# Substitutions in a minibinder against ribonuclease P protein component

Target, ribonuclease P protein component: MTPPETPTSGTATQGTESPAVSVCLDVMKKRSDFLAAARARKQGTKAMMVQARKRRATESVDPDVIRIGYTCSKKVGNAVARNRAKRRMREVARLVLPKVGKPGWDYVLIGRRDETAVRDFVSLQGDLKYALKKLHSDG

Starting binder: NLKEVFRRLNSFIDKNIDLIDEEDLKIKKAFIDLMKELASENGFSFDTSDLEEDPDSDEFFHDAYVDFQDFMEEEAKAKGYLQ

Predicted starting complex, target first:
């Protein structure tokens, strides 16, 4: 008279919190870091220009970190327009870079007048994915 | 040509990284003056008036570098130095 089975199948415990690799994104702040990206490779798209560089091993930045910067010159528009474009690039970067950004790389997203602020959001993500594919494959 | 132009501009940046990061006013002017000199040595006139009006110091150096890069590439292409 023993209960013949304690089924364990189908009683999946609460998901163990996965120690999934967390992509660490740091926002670039130093002017010299932005200039280093400008000296490197670039890829234009309809709604942004993307600069990308692989950091050298001698740099004092965690090699597992992705760094991201955002810029909009006065060519993009007034302060309101520039802030809107930057916000949209930040939103896109938060979705795209964890998936396709590479540890140890710096990226700078550069807004375009009238395009960055209004481009369809899925298309804007596609622009960034395309640029990164091109920038990663040549180097 | 363009390789030497950017070698000299990049050397200036490397020598002055701390002042650039501190946004020193003299280094801003020197950066602009160097760009005008490099363009002039190659027969071009680089207009910096928009950059000199920009009070947004956080983006000044990157904007200037990109503007100069675009200018020099377009002028070299127009003169047939680039294909």
């Amino acid at each position: 008279m023993t209960p013949p089975e304690t089924p364990t199948s189908g009683t999946a415990t609460q998901g163990t919190e996965s120690p999934a690799v967390s992509v660490c994104l740091d926002v670039m702040k130093k002017r010299s870091d932005f200039l280093a990206a400008a000296r490197a490779r670039k890829q234009g798209t309809k709604a942004m220009m993307v600069q990308a560089r692989k950091r050298r091993a001698t740099e004092s930045v965690d090699p597992d970190v992705i760094r991201i910067g955002y810029t909009c010159s006065k060519k993009v528009g007034n302060a309101v327009a520039r802030n809107r474009a930057k916000r949209r690039m930040r939103e896109v970067a938060r979705l795209v870079l964890p998936k396709v950004g590479k540890p140890g790389w710096d990226y700078v997203l550069i807004g375009r007048r009238d395009e960055t602020a209004v481009r369809d959001f899925v298309s804007l993500q596609g622009d960034l994915k395309y640029a990164l594919k091109k920038l990663h494959s040549d180097g | 040509n363009l390789k030497e132009v950017f070698r000299r501009l990049n050397s200036f940046i490397d020598k002055n990284i701390d002042l650039i990061d501190e946004e020193d006013l003299k280094i801003k002017k020197a950066f602009i003056d160097l760009m005008k000199e490099l363009a002039s040595e190659n027969g071009f006139s680089f207009d910096t008036s928009d950059l000199e009006e920009d009070p947004d110091s956080d983006e000044f150096f990157h904007d200037a570098y990109v503007d100069f890069q675009d200018f020099m590439e377009e002028e070299a292409k127009a003169k047939g130095y680039l294909q």

All structures and binding effects described here were predicted by computation, and none was measured in a laboratory.

## Helices 1 and 4

I13R+E73P rendered the binder far less sticky in the prediction, so the starting design remained the reference, the best design so far. I13 in helix 1 had rested against target L35, and E73 in helix 4 had formed a salt bridge with target K42. The candidate had no reliable pose. Arginine brought positive charge to a basic surface and proline disrupts helices, so either could have been responsible.

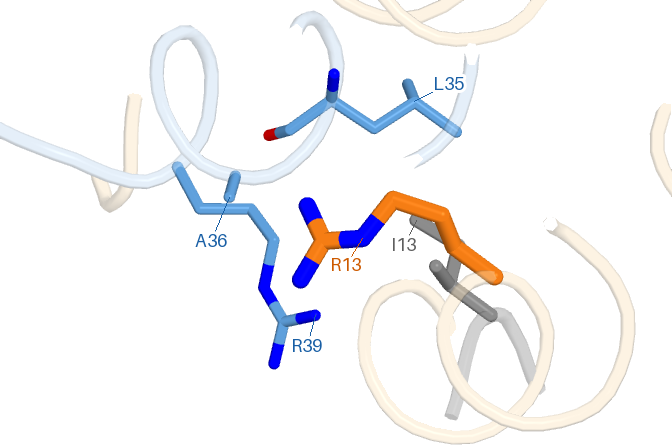
I13R overlaid on the reference pose near target L35, A36 and R39, with the old side chain gray, the new one orange and target residues blue. Only one of the repeated predictions is pictured each time, with dashes for its possible hydrogen bonds; the description keeps to bonds found in a majority of the models.

For predicted binding, H62Y+Q69M was strongly detrimental. In helix 4, H62 had nestled against target F34, T71 and I110 and hydrogen-bonded to Q51, while Q69 had hydrogen-bonded to target K42 and the A38 backbone. Again the binder could not be placed with confidence. Tyrosine might have crowded its site, and methionine lacked glutamine's bonding amide.

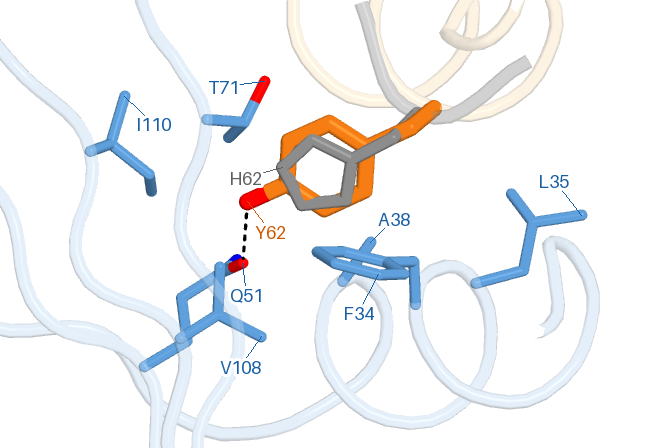
H62Y with target F34, Q51, T71 and I110.

D14Y+S57G+D70A was evaluated, and the computed call was unfavorable. D14 in helix 1 and D70 in helix 4 lost their salt bridges to target R39 and K42, respectively. In the loop before helix 4, G57 gained a backbone hydrogen bond to target R31, which apparently did not compensate.

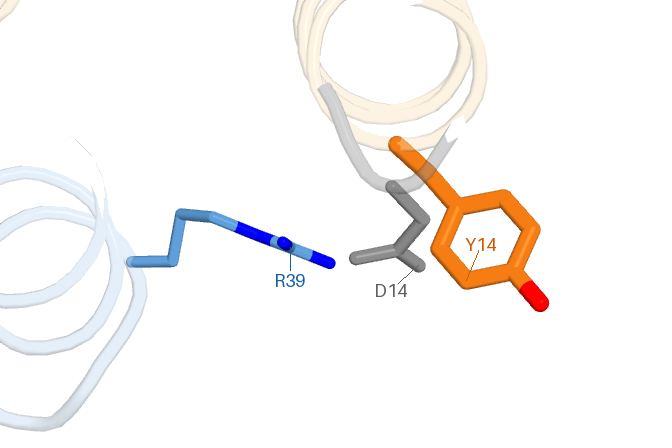
D14Y with target R39.

## The loop and the start of helix 4

P55V+F61D left the modelled binder about as sticky as before, and the reference stood. Loop position 55 made no lasting contact with either residue. F61 had lain against target R31 and L35, and aspartate kept those contacts while adding a salt bridge to R31. Charge pairing may have offset the missing ring.

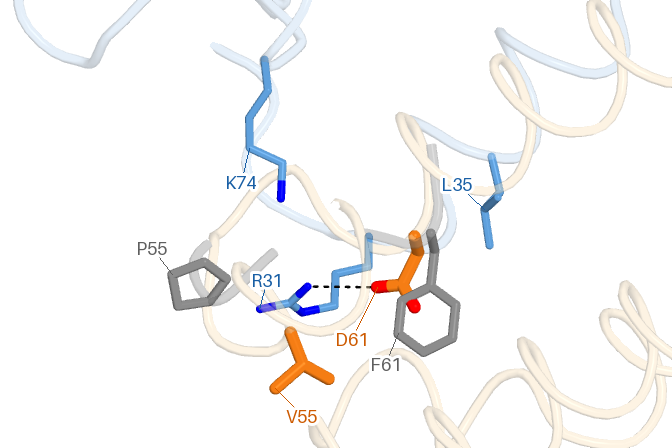
F61D and P55V with target R31, L35 and K74.

For binding, P55T+D58L+F61I was predicted to be detrimental. T55 stayed clear of the target, and I61 retained phenylalanine's partners. In the loop, L58 traded a salt bridge with target R31 for packing against K29, R31 and F34, possibly a poor exchange beside such basic residues.

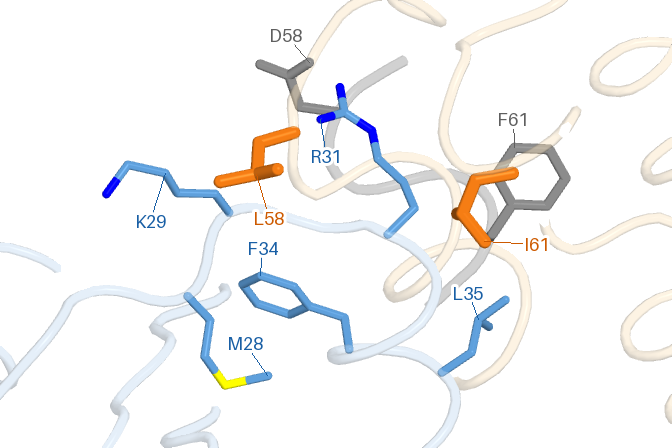
D58L and F61I with target K29, R31, F34 and L35.

The computed call on D21E+D58E+H62F was strongly unfavorable. D21 in helix 1 had hydrogen-bonded to target S32 and the R31 and S32 backbone. Glutamate preserved these bonds but lost the salt bridge to target K30, and E58 only grazed target R31. F62 touched more of the target but could not hydrogen-bond to its Q51. Keeping the charges did not keep the salt bridges, suggesting that side-chain length mattered.

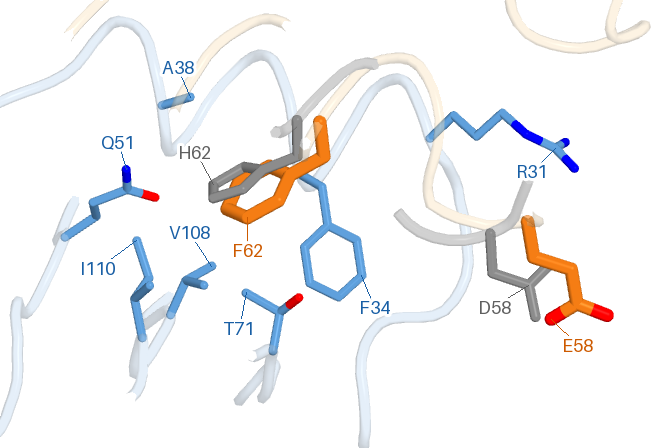
H62F and D58E with target R31, F34, Q51 and I110.

I13F+E23G+H62Y made the binder much less sticky in the model. F13 reached target R39 as well as L35, while G23, in the loop after helix 1, gave up a salt bridge to target R31. Y62 kept the bond to target Q51 and added A38 and V108 as neighbors. Nearby, binder D63, D67 and Q69 lost contacts, hinting that the larger ring displaced helix 4.

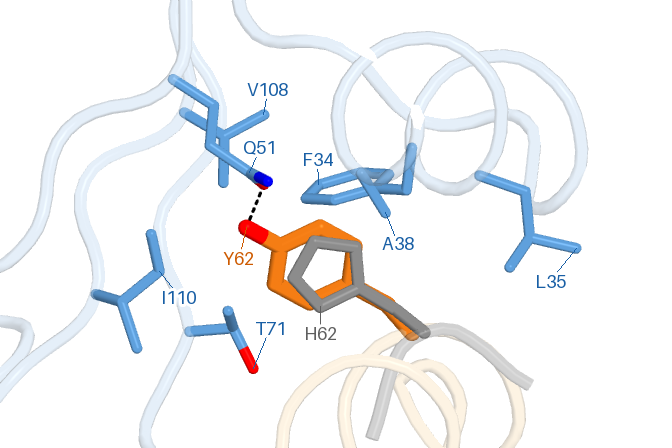
H62Y with target F34, A38, Q51 and V108.

For expected binding, N10K+E53A+D58N was highly detrimental. N10 in helix 1 had hydrogen-bonded to target R39, where lysine now set like charges side by side. A53 in helix 3 lost a marginal contact with target K74, and N58 reduced the salt bridge with target R31 to a hydrogen bond. Each substitution made the binder more positive, probably a poor match for this target.

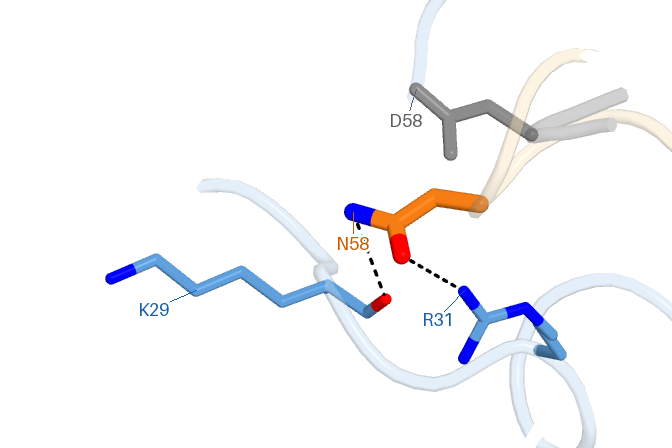
D58N with target K29 and R31.

D21A+E59Q+Y65L was assessed, and the prediction was unfavorable. A21 kept only its backbone bond to target R31. Loop residue 59 left target T71 and its salt bridge with K86 to lie against R31 and F34. In helix 4, Y65 had covered target L35, A38 and R39, but leucine reached only A38. Any of these losses could have contributed.

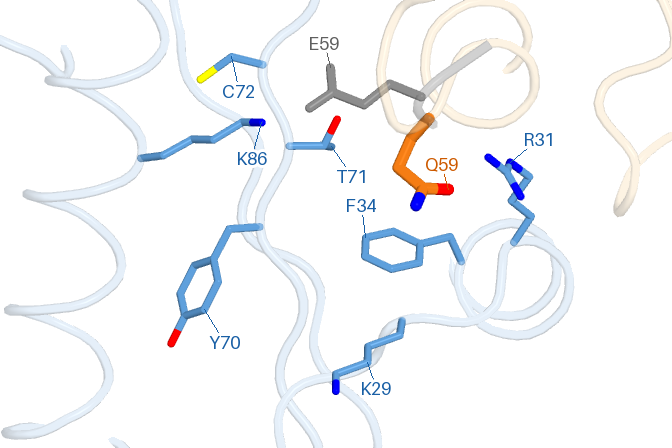
E59Q with target R31, F34, T71 and K86.

## The edge facing target S73 to K75

D14N+D54L+D67E left the binder no more or less sticky by prediction, and was not adopted. N14 held target R39 through a hydrogen bond in place of a salt bridge. Loop residue L54 lost touch with target K74, and E67 in helix 4 lost the salt bridge to target K75. A new bridge from binder D50 to target K74 may have helped balance this.

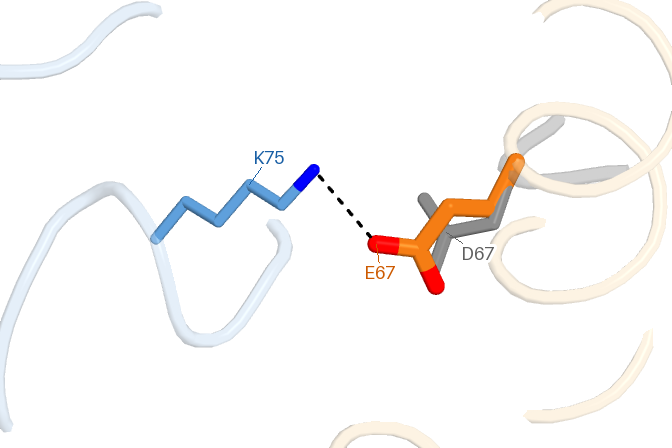
D67E with target K75.

For modelled binding, D67N+G80D was beneficial, and this candidate became the reference. N67 surrendered the salt bridge to target K75 and only brushed it and S73. D80, late in helix 4, made no stable contact. Binder D54 gained a salt bridge to target K74, and binder E59 a hydrogen bond to the target's C72 backbone. These indirect gains might have explained the result.

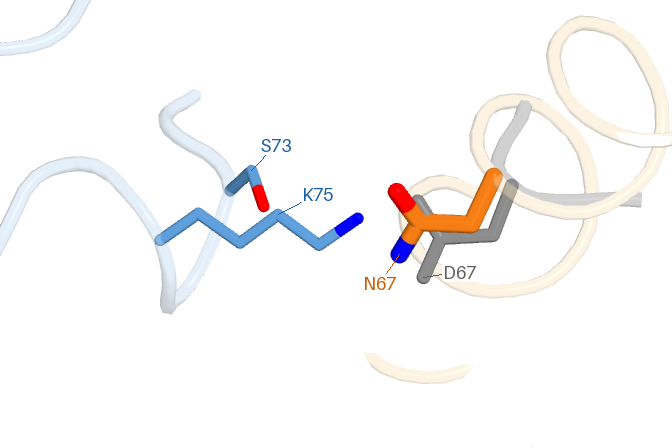
D67N with target S73 and K75.

T48V+E59D+N67D was tested on that reference, and the computed call was favorable, so it was carried forward with G80D. Loop position 48 remained out of contact. The shorter D59 lost the bond to target C72 but kept its contact with T71 and salt bridge with K86. Restoring D67 recovered the bridge to target K75, and binder H62 gained a hydrogen bond to target T71. No single substitution could be credited.

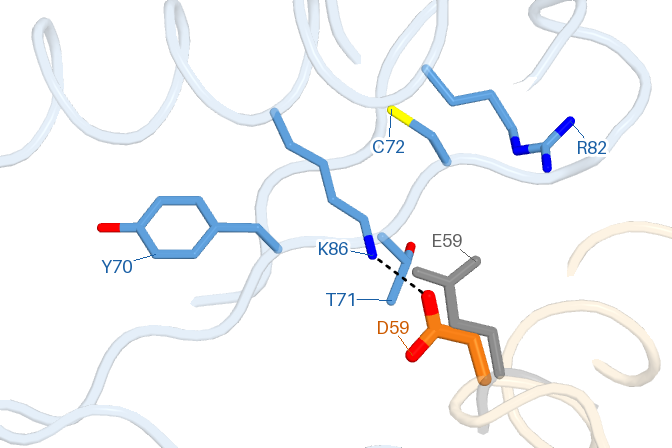
E59D with target T71, C72 and K86.

D54Y+D67W rendered the binder far less sticky in the prediction. Both aromatic rings leaned on target K74, replacing salt bridges to K74 and K75. Since earlier candidates had tolerated neutral residues at both positions, bulk probably mattered in addition to lost charge.

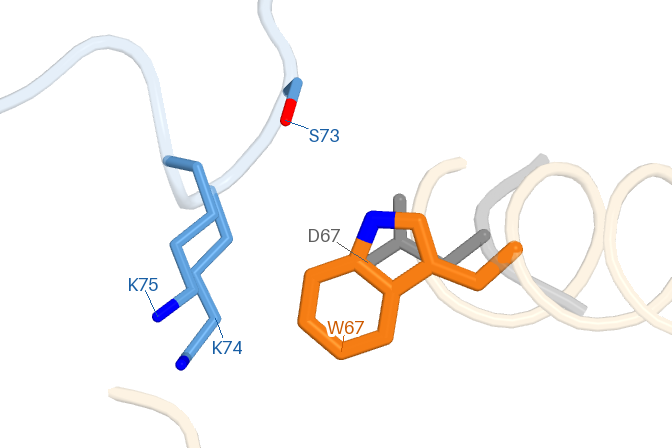
D67W with target S73, K74 and K75.

## The face over target K30 to K42

For computed binding, F61T+Y65N was severely detrimental. Both rings had lain against target L35, and with small polar replacements no dependable pose emerged. Because the candidate carrying F61D had held level, losing Y65, or both rings together, seemed the likelier cause.

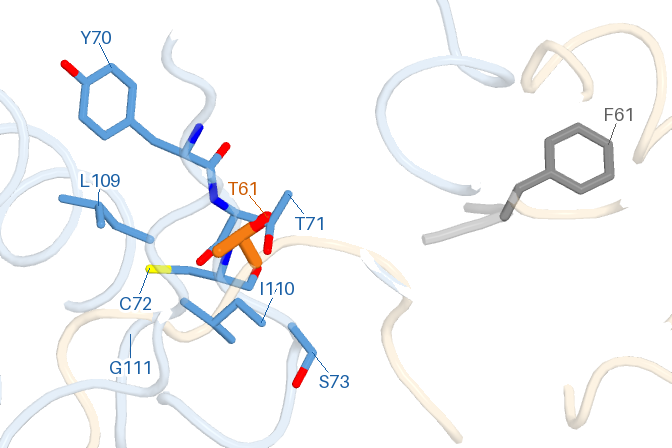
F61T overlaid on the reference pose, with target Y70, T71, S73 and I110.

The predicted call on D21T+Q69Y was strongly unfavorable. T21 scarcely reached target R31 and S32, losing aspartate's hydrogen bonds. Y69 still touched target K42 but no longer bonded to it or to the A38 backbone. Both sites appeared to need well-placed polar groups.

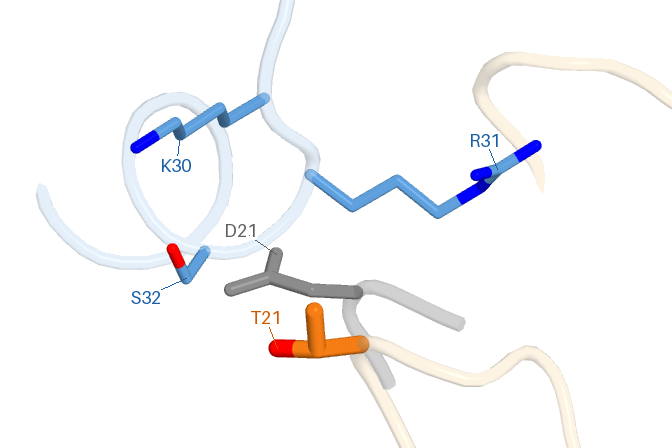
D21T with target K30, R31 and S32.

E23G+D70N made the modelled binder stickier and became the reference. G23 lost the salt bridge to target R31, while position 70, already out of contact in the reference, stayed so. Binder I17 settled against target S32, and binder D21 regained its backbone bond to target R31. Glycine may have let the end of helix 1 adjust, though the contacts did not clearly explain the gain. E23G had also appeared in a much poorer candidate, so its own effect remained uncertain.

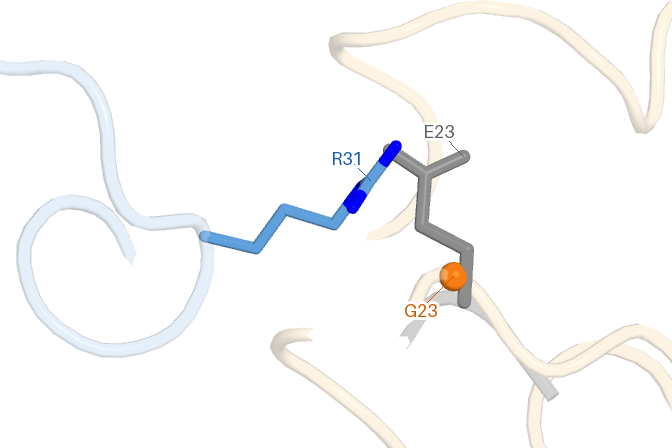
E23G with target R31.

## What the target favored

The best design carried E23G+T48V+E59D+D70N+G80D. It had a confidently modelled interface and was predicted to bind far better than the start.

Final binder: NLKEVFRRLNSFIDKNIDLIDEGDLKIKKAFIDLMKELASENGFSFDVSDLEEDPDSDDFFHDAYVDFQNFMEEEAKAKDYLQ

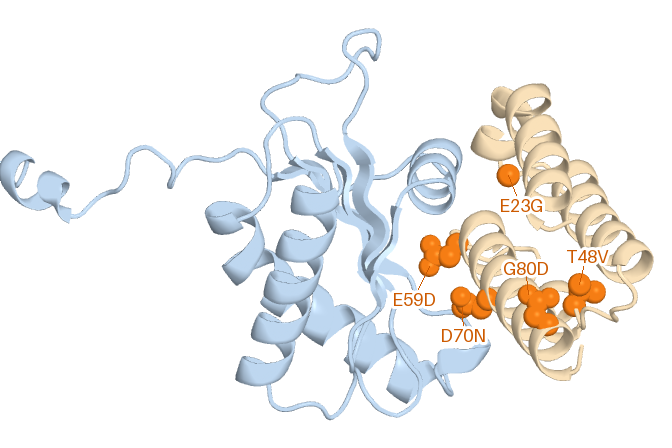
The final complex, with the target pale blue, the binder pale orange and side chains differing from the start as orange spheres.

The predictions favored a compact packing core ringed by acidic and polar side chains, although substitutions always came in groups, making each preference an inference. In the core, binder I13, I20, F61 and Y65 covered target L35, with a large ring preferred at 65 and more latitude at 61. Binder H62 combined packing against target F34 and I110 with hydrogen bonds to Q51 and T71, and every candidate with a larger ring there fared much worse.

Around the core, the predictions favored aspartate at binder position 21 for target K30 to S32, aspartate at 58 for target R31, and a short acid at 59 for target K86. Binder Q69 supplied an amide for the target's A38 backbone, and binder E73 paired with target K42. Small polar residues suited binder positions 14 and 67, facing target R39 and K75, while the acids at 23 and 70 were dispensable.

The changes to avoid, by these predictions, were positive charge near target R39, longer acids at binder positions 21 and 58, bulky rings in place of polar contacts, and probably proline within helix 4.